Interviewer: The target is a pyridoxamine 5'-phosphate oxidase family protein: MPEWSADGMEILEQPECEGFLKRAGVGLLAMAGVAAPVVRPVNFAVHEDYILIRTGEGQILDAACAAEAASFVITDVDRFEHSGWSVVVVGTLMERSSLGDVEDVPLRPWSKADKHHFVGLSIQDISGRRLAAARMP

The starting antibody Fv, numbered sequentially along each chain, is: VH: EVQLVESGPGLVQPSQSLSITCTVSGFSLDFLIIHWVRQSPGKGLEWLGVIDFDGDTAYNAAFISRLSITKDNSKSQVFFKMNSLQPNDTAVYYCDRALVLSPSEDYWGQGTLVTVSA VL: DVLMTQSPLSLPVSLGDQASISCRSSQTLLYSNGNNYLEWYLQKPGQSPKLLIYKASNRAYGVPDRFSGSGSGTDFTLKISRVEAEDLGVYYCFQDLQAPFTFGGGTKLEIK

Structure prediction before any mutation:
Amino acid sequence: MPEWSADGMEILEQPECEGFLKRAGVGLLAMAGVAAPVVRPVNFAVHEDYILIRTGEGQILDAACAAEAASFVITDVDRFEHSGWSVVVVGTLMERSSLGDVEDVPLRPWSKADKHHFVGLSIQDISGRRLAAARMP
Amino acid sequence: EVQLVESGPGLVQPSQSLSITCTVSGFSLDFLIIHWVRQSPGKGLEWLGVIDFDGDTAYNAAFISRLSITKDNSKSQVFFKMNSLQPNDTAVYYCDRALVLSPSEDYWGQGTLVTVSA
Amino acid sequence: DVLMTQSPLSLPVSLGDQASISCRSSQTLLYSNGNNYLEWYLQKPGQSPKLLIYKASNRAYGVPDRFSGSGSGTDFTLKISRVEAEDLGVYYCFQDLQAPFTFGGGTKLEIK
């Protein structure tokens, strides 16, 4: 039986959340910041049991080297039907560049980047919600 | 409303460079991936390259020696430059974008015809 | 490069007919995550291409449910259950698994 939040949104089962993750290719990574969380769009793919991100030098790589916690969001919203879904992942960032099979992951767009740093986000918690719209005339 | 508008020269002489500007309105370029595609009678649709929200690029290997894609987020503009044009580069050039928040949506510019004279 | 081959090149139909368009890739488009990196586009006369289907079977925003995509690996099909006049134009398949990303040659859907 689907569950509903107090707002009338359907609470997604974990397999459906995982399905949305597999079909998406871009998401928002939220990391700790100085005054407030920092949110960045990233290209990603699900690889094994983690979210894989290709990045250069910078905040994402630094957070992964420090094994920081992060949140990750994918969403698809139809602004005319007022419907859509979101999936939130919580996990720990980790540096993955030394693993041999990450270069075959279809992370788009790529790749001329001079640096091939790969960062993983473990999928420690996954949750999702959907608002299904009645079609308005 | 989100719109992409290509602005280019129309007519180019052989061996000259092509510069096209894709101006994006209605959404922040920081959350967009912009592809460049051209369409010609002889070759149909060809993917040329892409620039992502971080400014990282990838190019079709057939064009990499003469193609440069850059952007200016503050102006909401993406710049396409291709050198050494020849008559077989005559085509309609498109910029095309995907939204991070609505990946099932697709927005192409209207295209700009570039003719390389004989 | 991944070669994309469409058939037929031209598909004459009557309005209300079912239509089926085939696309074959020279390499598998199925990745280990279970996704097929195959898209379908429609270009109406005088217009830019518009996305119909992504990841082989998912309809893009605003695409009527008479359009459906199927297939996996190297063989893909776009079906239109009941052709309407607004569906006429050229259909392209497109792979975005391996750069350079490549389009098929197109299938023109036209009135008999």

All structures and binding outcomes here come from computed models of the complex, not from measurement.

Does the light-chain D96Y variant enhance binding to the target?

Designer: No, it reduces predicted binding. This CDR-L3 aspartate lies against target R108 and forms a salt bridge with it. Tyrosine is bulkier and uncharged, so losing that pairing is a likely cause, though the variant cannot be placed reliably on the target.

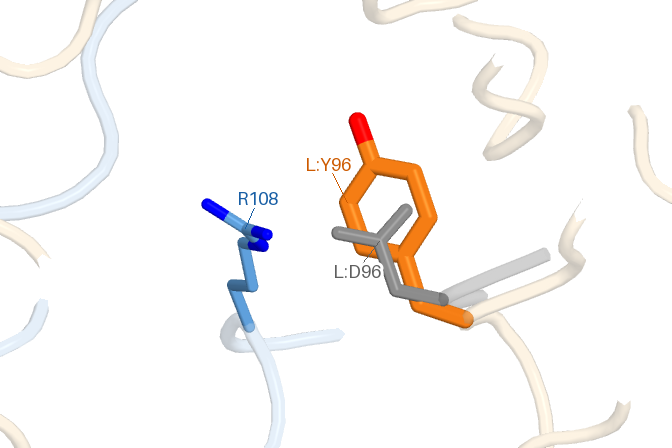
Light-chain D96Y beside target R108, with the old side chain gray, the new one orange and the target's residues blue. Each close-up shows one of several predicted models, with close polar atoms joined by dashes; the text goes by what most predictions agree on, which may be fewer bonds.

Interviewer: Characterise the binding outcome of heavy-chain P103N.

Designer: Predicted binding is about unchanged, so proline stays. In CDR-H3, it rests against target D76, whereas asparagine meets target A24 and hydrogen-bonds to the backbone of G25 and V26. Heavy-chain S102 gains a hydrogen bond to target D76, but heavy-chain F53 loses touch with target V26. The gains and losses may cancel.

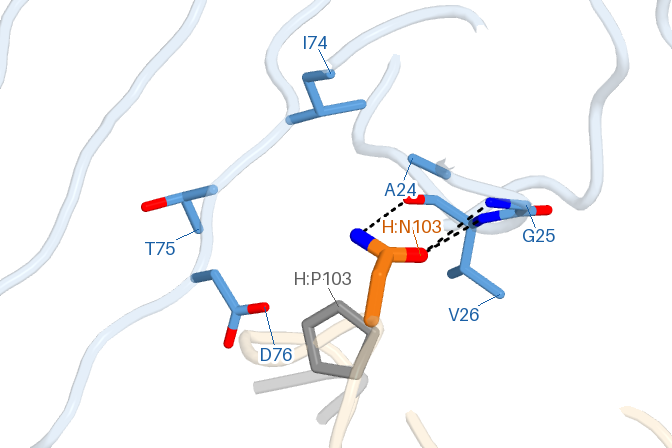
Heavy-chain P103N with target A24, G25, V26 and D76.

Interviewer: Is binding better after heavy-chain S102G, or not?

Designer: It's predicted to be worse. This CDR-H3 serine hydrogen-bonds to the backbone of target V77. Glycine has no hydroxyl to offer and may also make the loop floppier, but its model is too uncertain to show that.

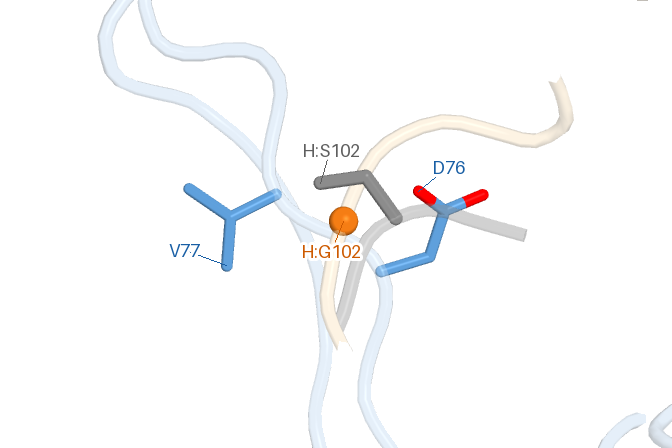
Heavy-chain S102G with target D76 and V77.

Interviewer: Say what heavy-chain D52F does to the interaction with the target.

Designer: It loosens the modelled interaction. The CDR-H2 aspartate hydrogen-bonds to target N43 and sits against P109. No dependable arrangement emerges for phenylalanine, which cannot make that bond and may crowd the site.

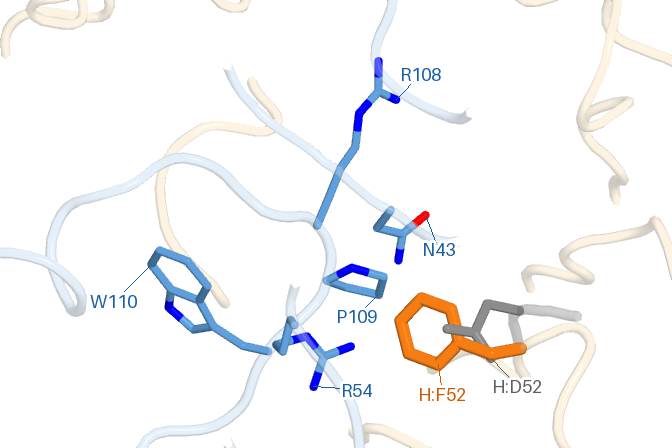
Heavy-chain D52F with target N43, P109 and W110.

Interviewer: Is heavy-chain F53L an improvement or a regression over the working design?

Designer: A large regression in predicted binding. This CDR-H2 ring lies across target V26, P41, V42 and N43, a mostly nonpolar patch. Leucine's contacts are unresolved, but the result suggests that hydrophobicity without the broad, flat ring is insufficient.

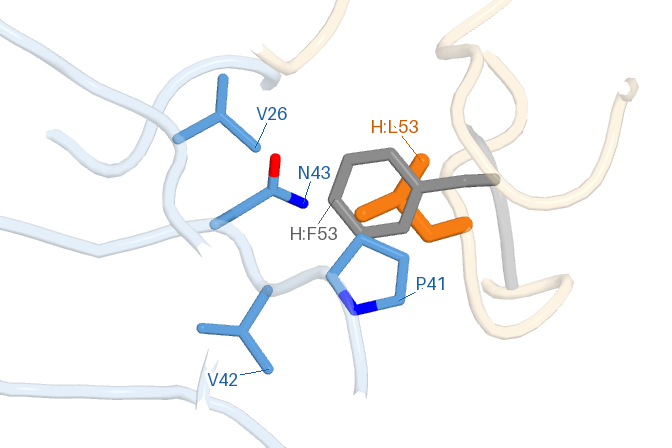
Heavy-chain F53L with target V26, P41, V42 and N43.

Interviewer: Does light-chain N33T enhance binding?

Designer: No, computed binding falls. The CDR-L1 asparagine only grazes target K22, and the threonine variant yields no trustworthy complex, so the contacts don't explain the loss.

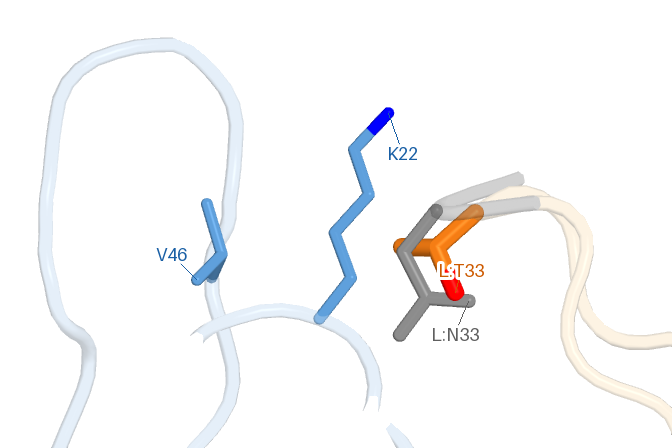
Light-chain N33T with target K22 and V46.

Interviewer: Characterise the outcome of heavy-chain F53V.

Designer: Greatly impaired binding, as predicted by the model. Valine is short and branches near the backbone, so it probably cannot span the target patch from V26 to N43 as phenylalanine does. Where this variant sits is unclear.

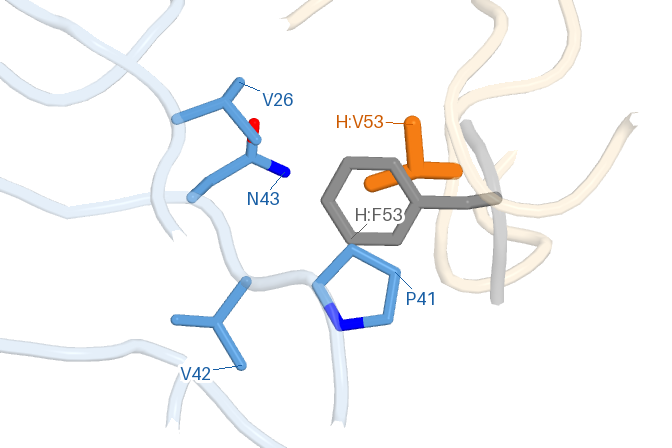
Heavy-chain F53V with target V26, P41, V42 and N43.

Interviewer: Is binding better after heavy-chain F53R?

Designer: No, it's predicted to be far worse, with no settled binding geometry. Arginine has length, but replacing the ring with a flexible, charged side chain probably suits target V26, P41 and V42 poorly.

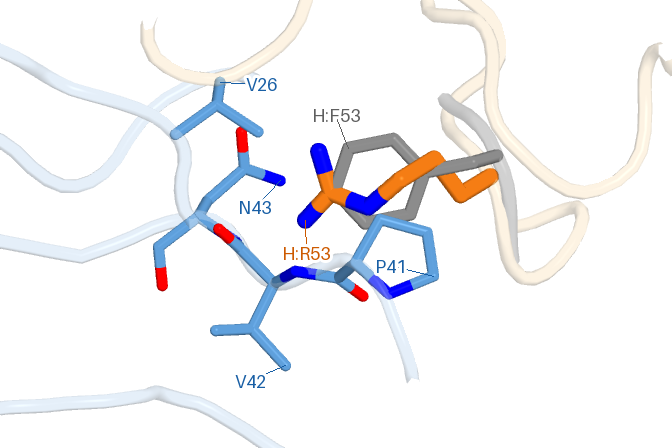
Heavy-chain F53R, overlaid on the earlier design's pose, with target V26, P41, V42 and N43.

Interviewer: Say what heavy-chain F53Y does to the interaction.

Designer: It loosens the predicted interaction, though less than leucine, valine or arginine. Keeping the ring may help, while the added hydroxyl may be hard to accommodate against the patch around target P41. The model is too doubtful to confirm either idea.

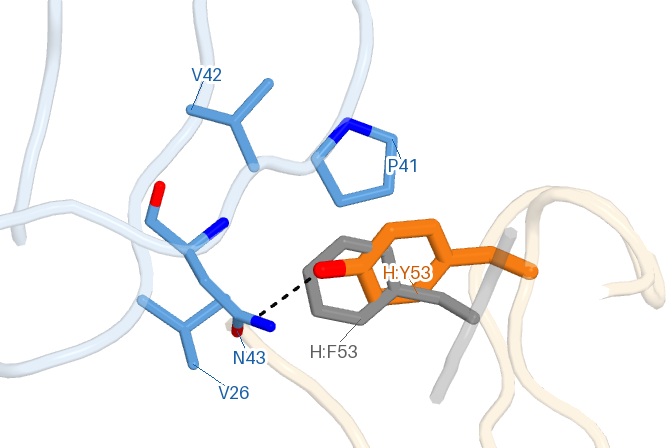
Heavy-chain F53Y with target V26, P41, V42 and N43.

Interviewer: Is heavy-chain E105D an improvement or a regression over the working design, which is still the starting sequence?

Designer: An improvement in predicted binding, and it becomes the working design. Both glutamate and aspartate at this CDR-H3 position form a salt bridge with target R79. The shorter side chain may hold the charge with less freedom to move, but the contacts themselves show no difference.

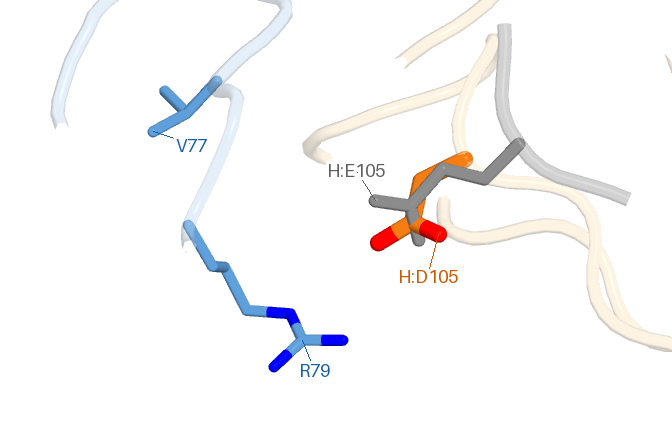
Heavy-chain E105D with target V77 and R79.

Interviewer: Does adding heavy-chain A98V enhance binding?

Designer: Yes, it enhances modelled binding and is carried forward. Neither residue, at the base of CDR-H3, keeps contact with the target, but heavy-chain P103 now settles against target V26. The larger valine may act indirectly by adjusting the loop.

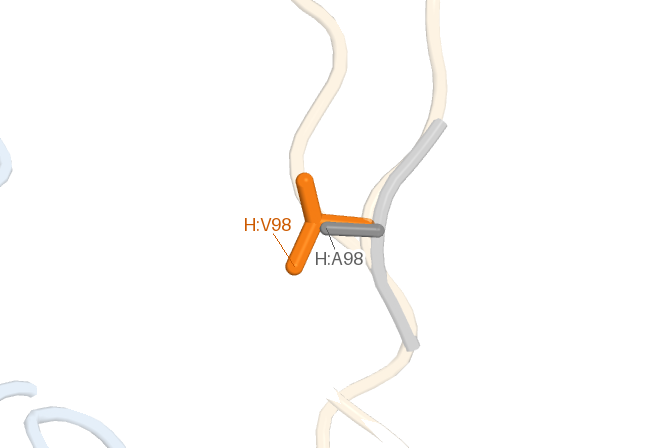
Heavy-chain A98V, with no target residue near enough to draw.

Interviewer: Characterise the outcome of heavy-chain F53V on this updated working design.

Designer: Predicted binding is again greatly impaired, and the complex is poorly defined. The retained CDR-H3 substitutions apparently cannot make up for removing the ring from target V26, P41, V42 and N43.

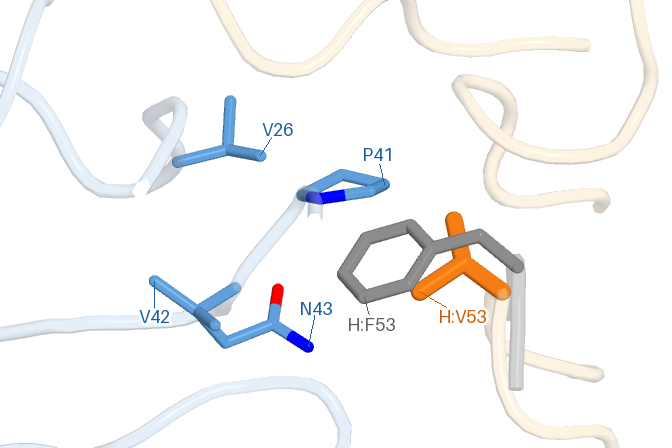
Heavy-chain F53V, overlaid on the earlier design's pose, with target V26, P41, V42 and N43.

Interviewer: Is binding better after light-chain F101V, or not?

Designer: Better in the prediction, yes, and it joins the working design. Both side chains at this CDR-L3 position touch target W110. With valine, the framework residue heavy-chain W47 reaches W110 too, light-chain N35 meets target R23, and heavy-chain L101 regains a backbone hydrogen bond with target V77 seen in the starting design. The smaller residue may let the target's tryptophan nestle between the chains.

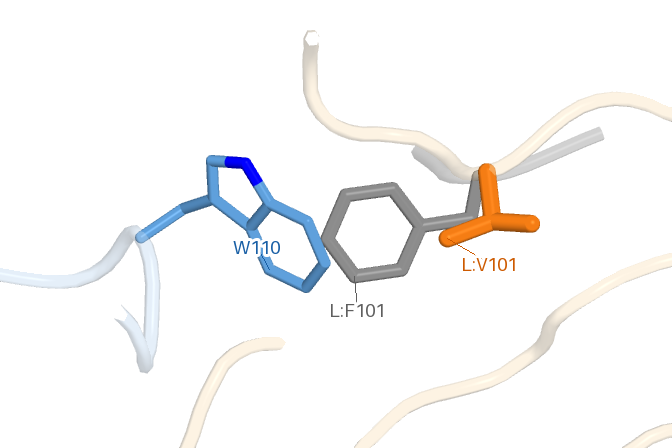
Light-chain F101V with target W110.

Interviewer: Say what heavy-chain D30M does to the interaction.

Designer: It loosens the computed interaction, so aspartate stays. Either residue in CDR-H1 only brushes target P41. Heavy-chain L101 gains contact with target T75, but heavy-chain D52 loses its hydrogen bond to target N43, heavy-chain F53 parts from N43, and heavy-chain D56 from target P109. That suggests an indirect disturbance of neighbouring CDR-H2.

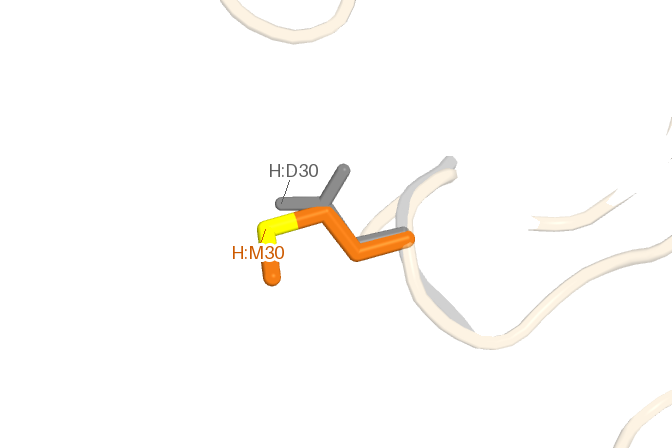
Heavy-chain D30M, with no target residue near enough to draw.

Interviewer: Is light-chain Y31L an improvement or a regression?

Designer: A predicted regression. Leucine in CDR-L1 touches target P106, as tyrosine does. Light-chain Y61 gains a hydrogen bond to target W85, while heavy-chain D56 loses contact with target P109. Aromatic rings stack well on proline, so leucine may make a poorer version of the same contact.

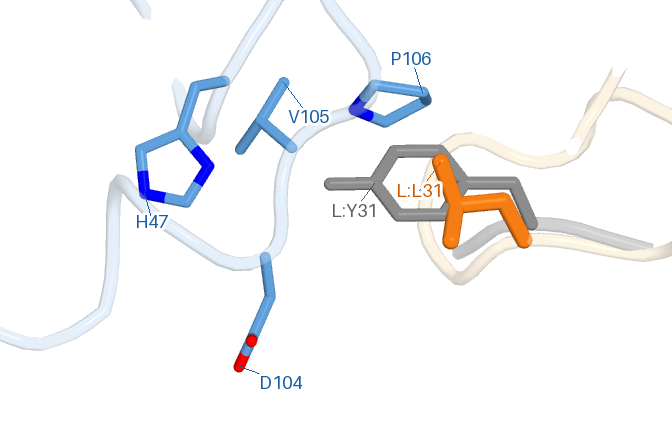
Light-chain Y31L with target D104, V105 and P106.

Interviewer: Does heavy-chain F53D enhance binding?

Designer: No, it sharply reduces predicted binding and leaves the placement uncertain. Phenylalanine covers target P41, V42 and N43 in the working design. Aspartate would cover less, and burying its charge there is probably costly.

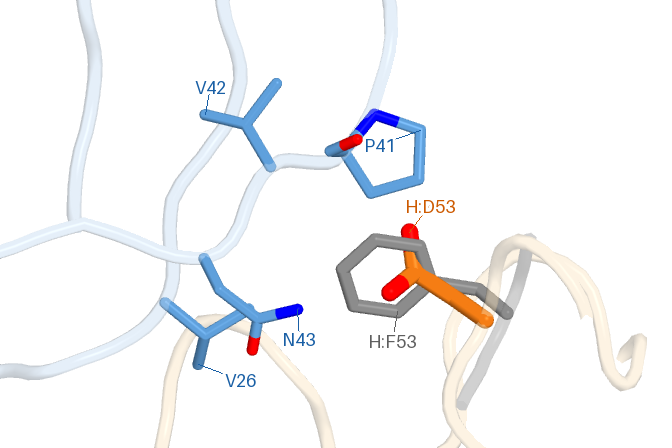
Heavy-chain F53D, overlaid on the earlier design's pose, with target V26, P41, V42 and N43.

Interviewer: Which design comes out best overall?

Designer: The one carrying heavy-chain A98V and E105D with light-chain F101V. Its predicted binding is far better than the starting design's, with moderate confidence in the modelled interface. Its sequence is: VH: EVQLVESGPGLVQPSQSLSITCTVSGFSLDFLIIHWVRQSPGKGLEWLGVIDFDGDTAYNAAFISRLSITKDNSKSQVFFKMNSLQPNDTAVYYCDRVLVLSPSDDYWGQGTLVTVSA VL: DVLMTQSPLSLPVSLGDQASISCRSSQTLLYSNGNNYLEWYLQKPGQSPKLLIYKASNRAYGVPDRFSGSGSGTDFTLKISRVEAEDLGVYYCFQDLQAPVTFGGGTKLEIK

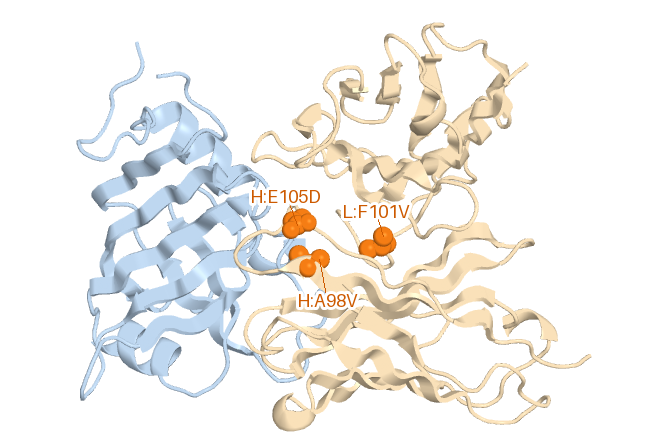
The whole final complex, with the target pale blue, the binder pale orange and side chains that differ from the start as orange spheres.

Interviewer: What does this target want from a binder?

Designer: Above all, the predictions favor phenylalanine at heavy-chain 53, against target P41, V42 and N43. They also favor keeping light-chain Y31 on target P106, acidic light-chain D96 by target R108, and the small hydrogen-bonding residues heavy-chain D52 and S102 facing target N43 and V77.

They prefer compact valine at light-chain 101 beside target W110, valine at heavy-chain 98 beneath the loop, and aspartate at heavy-chain 105, although its salt bridge to target R79 is not evident in the final model. Heavy-chain 103 accepts proline or asparagine.

They disfavor aliphatic or charged replacements for heavy-chain F53, and even tyrosine, along with removing the side chains that make those polar pairings. Peripheral positions also call for care, since heavy-chain D30M and light-chain N33T both weaken predicted binding although the original residues scarcely reach the target.